# Design review: a nanobody against ribosomal protein uS15

The target was bacterial small ribosomal subunit protein uS15.

Target sequence: MVEKKTTNIAEKNNSKKDVKKNDSGSSEFQVTVFTKRIKTLTEHLKINKKDHNTRRGLMRLVGKRKKILSYLKGKSTDRYDSIIKSLGLRR

Starting nanobody, numbered sequentially along the chain: EVQLVESGGGLVQPGGSLRLSCAASGGTFNTIADGWFRQAPGKEREFVAAIIADGGDTAYADSVKGRFTISADNSKNTAYLQMNSLKPEDTAVYYCAKLDRSLKIDWGQGTLVTVSS

Folding the sequences together gives this model.
């Protein structure tokens, strides 16, 4: 018989399984997408320098990418080094 | 809701080639990137390749760079993975994925690729 504590945790963990499943390899996927979008918005802002809404969005993307890269670096240095090299990101 | 169906998997000899397809239906107008992942028995699913819907920029895992090519045909809502110079280490279930604007990832069911003599 499933303990009350275990049952409640297991049921909520089933919902979080989808979130955890999305984390397997998803860090590289998200970093790649954010890096390309950051490049696009940066070029846009070179022409549209007063587009403050886009600038705010760019800053949010840079922050999200930084968080994911920090997570990846802590989880696996090899994966971190590989994606940094693949995308040409400097430190 | 986006539904993804992979095809093109199978058995191939080392040095051979396969082309995987990922046909998408439903809600695909929110897709901002297509991806391919793979999972070998007993291992975590790993990133293989991605292509950005806007501009078509690509990225690859180091282990497949130069051998695999991701592409997309937006008129057919289909992403492709061309796999050349296959090695036994490439044996895995391959999954396609779509990343939408809300950063939700939708996954296909997987197609098995076996590289063996």

No experiment stands behind these structures or binding outcomes; all are computed predictions.

## The surface facing target Phe29, Val33 and Lys36

The first candidate carried Ala97Met in CDR3, where the alanine had grazed target Phe29. The binder ended up with worse predicted binding than the starting design, which remained the incumbent. No reliable pose emerged, possibly because methionine needed more room than the target's ring left it.

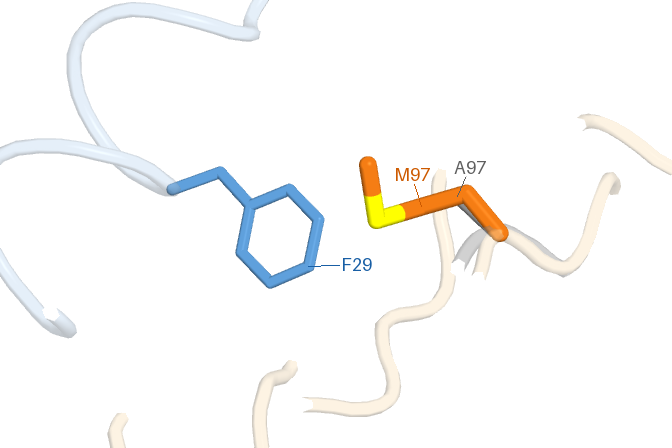
Ala97Met beside target Phe29, overlaid on the earlier pose, with the old side chain gray, the new one orange and the target blue. Throughout, dashed lines are the polar contacts of just the one model drawn; a bond that most other predictions lack is treated as absent in the text.

Ile32Met in CDR1 and Ile52Lys in CDR2 replaced two isoleucines resting on target Val33, the latter also on Lys36. Predicted affinity decreased relative to the incumbent. The complex could not be placed confidently; the new lysine may have been repelled by target Lys36, though neither edit was tested alone.

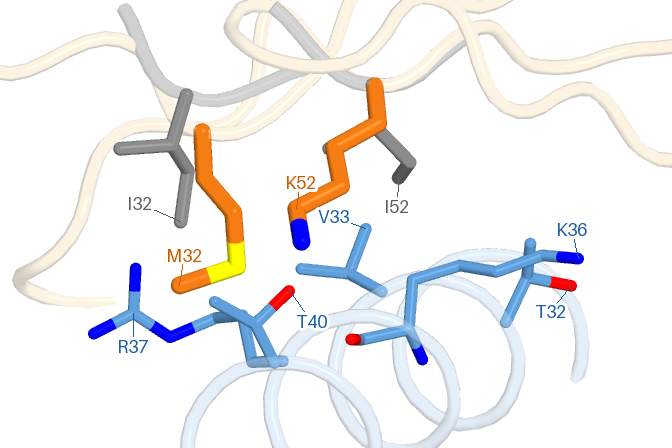
Ile32Met and Ile52Lys on the earlier pose, near target Val33, Lys36 and Arg37.

Asp54Gly removed a CDR2 side chain with no consistent target contact. According to the model, it likely had no effect on binding. Glycine found no partner either, and losses elsewhere, including the hydrogen bond from binder Asp62 to target Ser82, apparently cost little.

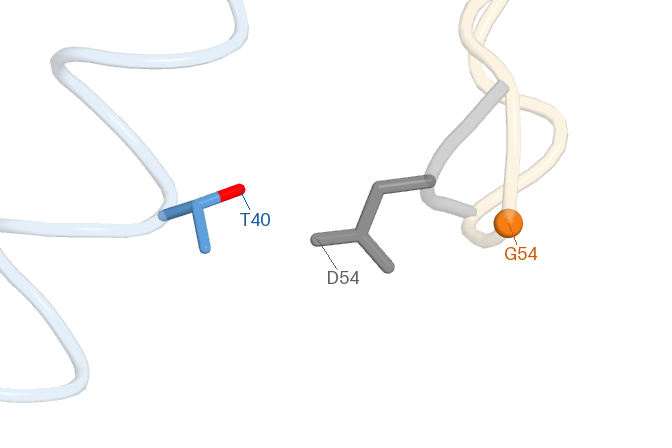
Asp54Gly with target Thr40.

Ala50Asn and Ile52Tyr changed CDR2 where the alanine had met target Phe29 and the isoleucine Val33 and Lys36. Computed binding strength shrank. No dependable pose was found, suggesting that larger, more polar side chains fitted this mostly nonpolar patch poorly.

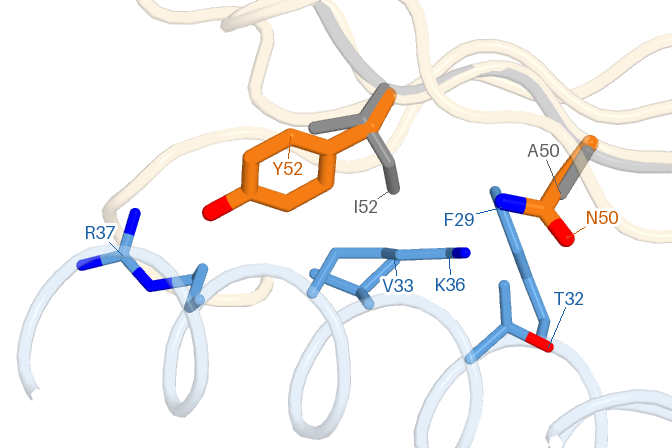
Ala50Asn and Ile52Tyr on the earlier pose, near target Phe29, Val33 and Lys36.

## The CDR2 edge

Asp57Glu lengthened an acidic side chain that lay against target Lys36. The target was expected to be bound as well as by the incumbent, so the edit was not kept. In a shifted pose, glutamate only brushed target Lys36 and Lys39. Binder Glu44 gained a hydrogen bond to target Ser24 while Asp62 lost its bond to Ser82, perhaps an even trade.

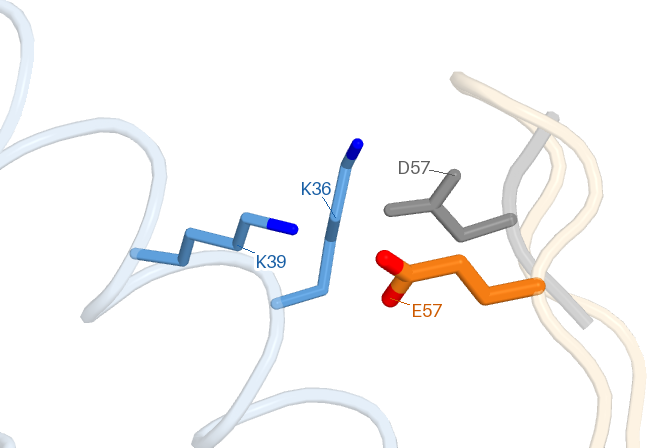
Asp57Glu with target Lys36 and Lys39.

Thr58Ser trimmed a residue with no lasting target contact. Predicted binding ended up about where it had been. Serine hydrogen-bonded to target Lys36 through the backbone, which apparently added little.

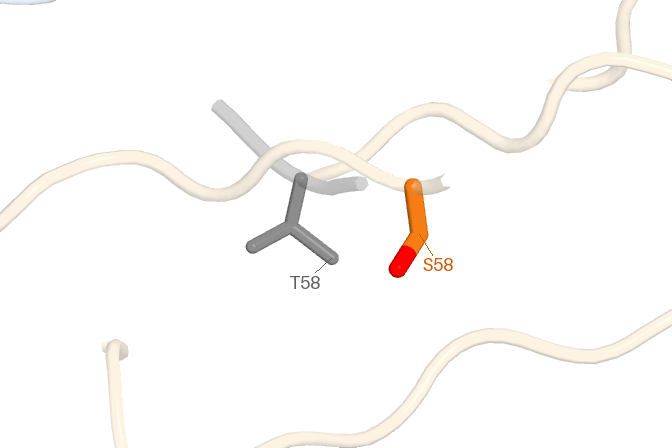
Thr58Ser, with no target residue near enough to draw.

## CDR1, CDR3 and their neighbours along the target helix

Gly35Lys in CDR1 and Leu103Tyr in CDR3 replaced a glycine that skimmed target Phe29 and a leucine seated on Phe34. Modelled affinity decreased against the incumbent. The pose became uncertain; lysine may have crowded the Phe29 ring, but its effect could not be separated from the tyrosine's.

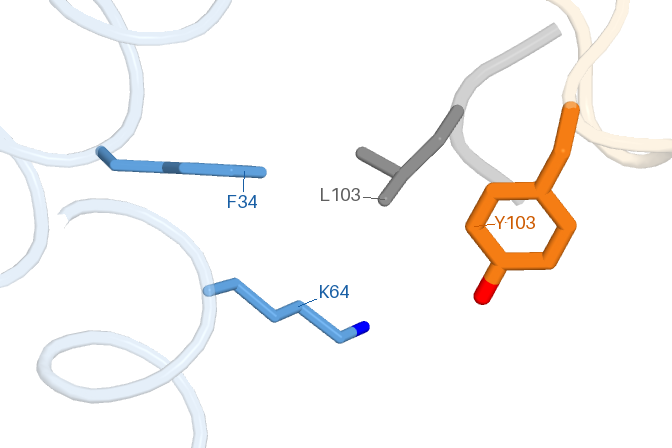
Leu103Tyr on the earlier pose, with target Phe34 and Lys64.

Asp34Ser removed a CDR1 charge in light contact with target Phe29. The model indicated that binding was likely unaffected. Serine touched the ring just as lightly, suggesting the acid was dispensable.

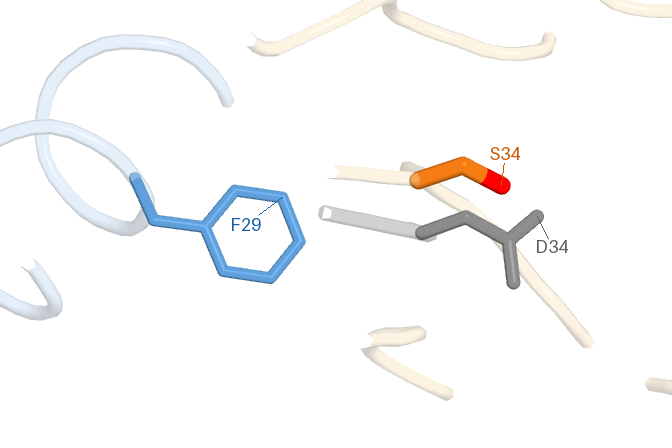
Asp34Ser with target Phe29.

Asp34Arg reversed that same charge beside target Phe29, while Asp57Asn neutralized the residue against target Lys36. Predicted binding strength persisted. Both new residues made only glancing contact, and binder Ala97 settled more firmly on Phe29. Neither original charge seemed essential.

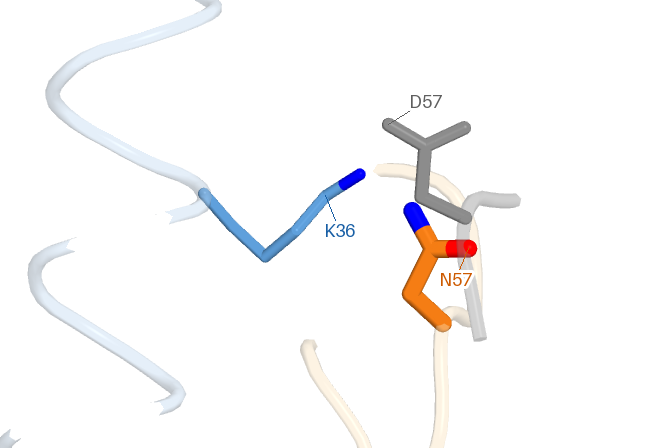
Asp57Asn with target Lys36.

Ala33Phe enlarged a CDR1 residue resting on target Phe29, and Ile105Phe a CDR3 residue that grazed target Asn22, Ser26, Phe29 and Gln30. The target was predicted to be bound worse than by the incumbent. No trustworthy pose resulted, plausibly because one or both rings lacked space around Phe29.

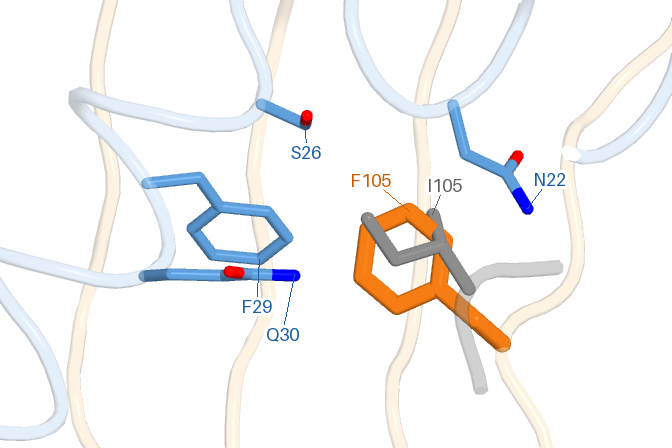
Ile105Phe on the earlier pose, with target Asn22, Ser26, Phe29 and Gln30.

Ile32Leu and Ile52Asp again changed the isoleucines that together covered target Val33 and Lys36. The binder came out worse in computed binding. Its placement was too uncertain to assign contacts, though a short, charged aspartate would probably cover valine poorly.

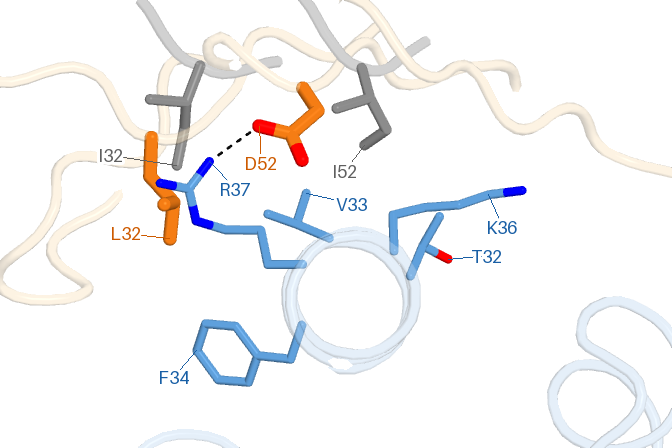
Ile32Leu and Ile52Asp near target Val33, Lys36 and Arg37.

Ala33Lys changed only the CDR1 alanine that sat on target Phe29. Predicted affinity fell below the incumbent's. The model found no convincing pose, as with the candidate bearing phenylalanine here, suggesting that this position needed a small side chain.

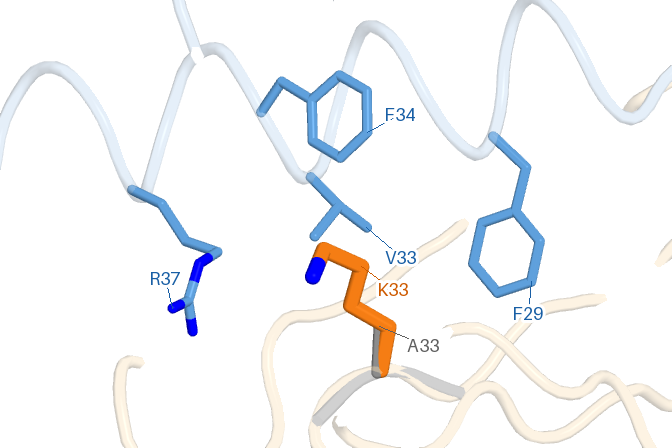
Ala33Lys on the earlier pose, with target Phe29, Val33, Phe34 and Arg37.

Phe29Ser, in the binder's own CDR1, came with Lys104Arg in CDR3; neither old residue had touched the target consistently. By the model's account, the pair likely left binding unchanged. Serine remained without a partner and arginine just reached target Lys16, consistent with both being peripheral.

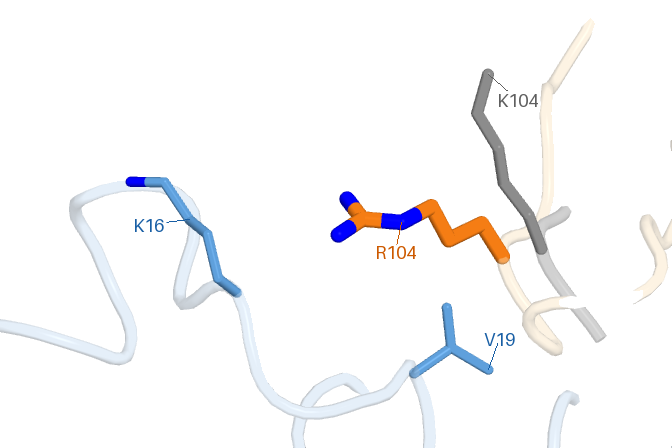
Lys104Arg with target Lys16 and Val19.

Ala59Ser altered a CDR2 contact with target Thr32, and Leu99Ile a CDR3 contact with target Phe29 and Val33. Modelled binding strength held, leaving the starting design as incumbent. Isoleucine kept both partners, as might be expected of a similarly sized hydrophobe. Serine lightly touched target Thr32, Ile83, Ser86 and Leu87, and binder Asp62 lost its hydrogen bond to Ser82.

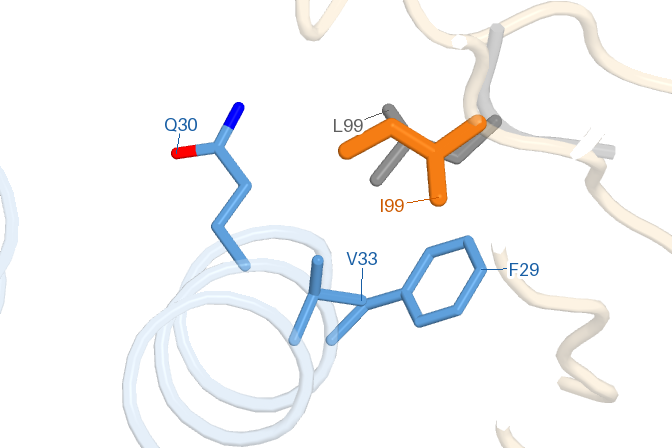
Leu99Ile with target Phe29, Gln30 and Val33.

## The patch around target Phe34 and Arg37

Ile32Leu and Leu103Phe replaced residues lying on target Val33 and Phe34, respectively. The target was predicted to be bound better than by the incumbent, and both edits were carried forward. The pose shifted: binder Leu32 spanned target Val33, Phe34 and Arg37, while Phe103 met target Phe34, Arg60, Leu61 and Lys64. Binder Asp54 gained a salt bridge to target Arg37, although binder Phe47 and Ala59 gave up some packing. Broader nonpolar coverage probably helped, but neither edit could be credited alone.

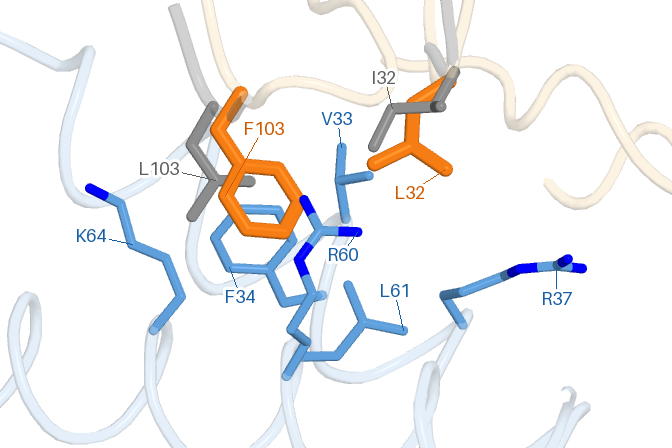
Ile32Leu and Leu103Phe near target Val33, Phe34, Arg37 and Leu61, with the old binder overlaid on the new pose.

Leu32Phe and Ile52Asp replaced the new leucine on target Val33, Phe34 and Arg37 and the isoleucine on Val33 and Lys36. Predicted binding ended up worse than the new incumbent's. Phenylalanine additionally reached target Leu61 and aspartate formed a salt bridge with Arg37, but the isoleucine's packing was lost, as was that of binder Leu99 on Val33. The salt bridge may not have repaid those losses.

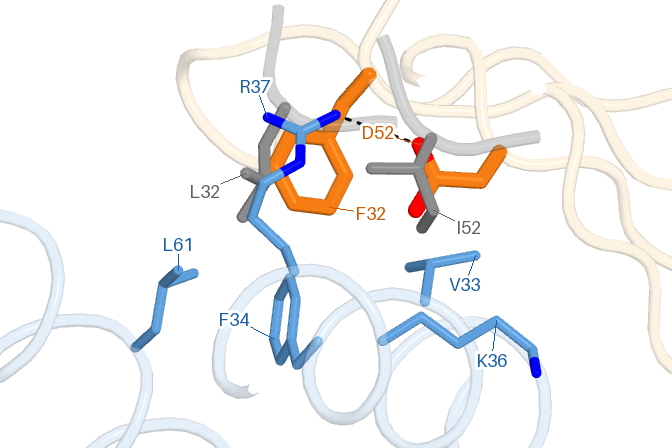
Leu32Phe and Ile52Asp with target Val33, Phe34, Lys36, Arg37 and Leu61.

## CDR3 over target Val33

Leu99Gly removed a side chain packed against target Phe29, Gln30, Val33 and Phe34. From what the model said, it likely enhanced binding by a large margin, and this candidate became the incumbent. Glycine only grazed Phe29 and Val33. As the pose shifted, binder Leu32 traded target Phe34 for Lys36, Phe47 regained target Glu28, and Ala50 gained Thr32, while Ile52 left target Val33 and Asp54 stopped packing against Arg37. These contacts did not explain so large a gain. Removing bulk, which isoleucine had retained, may have let the binder seat better.

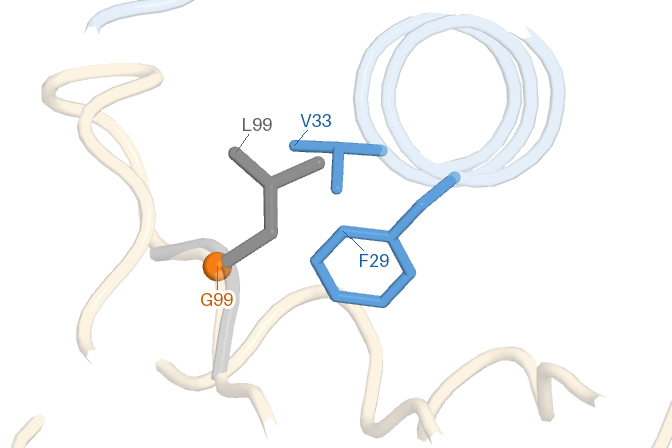
Leu99Gly with target Phe29 and Val33, the old binder overlaid on the new pose.

Asp100Ser changed the next CDR3 residue, which had brushed target Val33. Computed binding strength persisted, and the edit was not adopted. Serine made the same faint contact, so the charge probably mattered little.

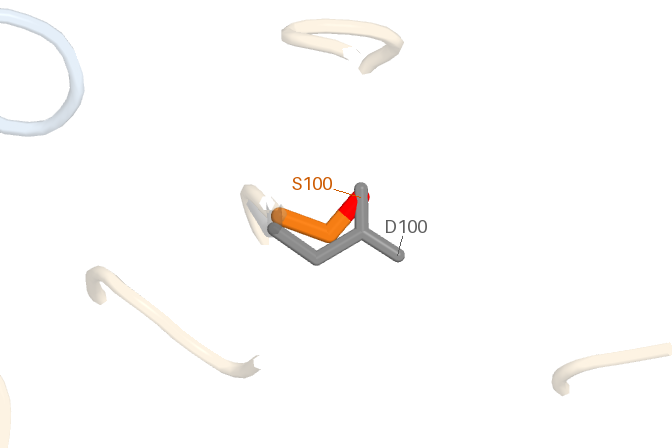
Asp100Ser, with no target residue near enough to draw.

## The whole interface

The best design combined Ile32Leu, Leu99Gly and Leu103Phe. It was predicted to bind far better than the start, with moderate confidence in its modelled interface.

Final sequence: EVQLVESGGGLVQPGGSLRLSCAASGGTFNTLADGWFRQAPGKEREFVAAIIADGGDTAYADSVKGRFTISADNSKNTAYLQMNSLKPEDTAVYYCAKGDRSFKIDWGQGTLVTVSS

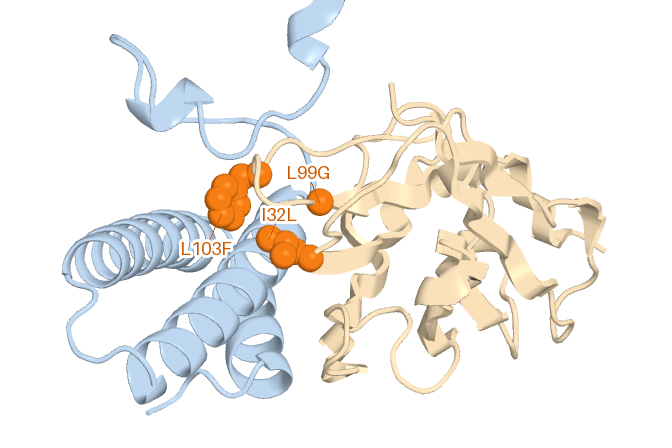
The final complex, with the target pale blue, the binder pale orange and the changed side chains as orange spheres.

The predictions favored a largely nonpolar surface fitted around target Phe29 and Val33. Binder Ala33, Ala50 and Ala97 met the Phe29 ring, alongside Ile105 and framework Phe37 and Phe47. Aliphatic Leu32 and Ile52 together covered target Thr32, Val33 and Lys36, and aromatic Phe103 lay against target Val33, Phe34, Arg37 and Leu61. Polar contacts lined the rim, including binder Asp57 with target Lys39, Glu44 with Ser24, and Asp62 and Lys65 with Ser82. Binder Arg101 sat near like-charged target Arg37, an untested possible liability.

For this target, the predictions favored small residues at binder positions 33, 35, 50 and 97, glycine at 99, and Leu32 together with Phe103. They argued against adding bulk or charge at those small positions, most directly at 33 and 97, which were edited alone. They also favored keeping Ile52: every candidate with a charged or aromatic replacement fared worse, although each carried a second edit.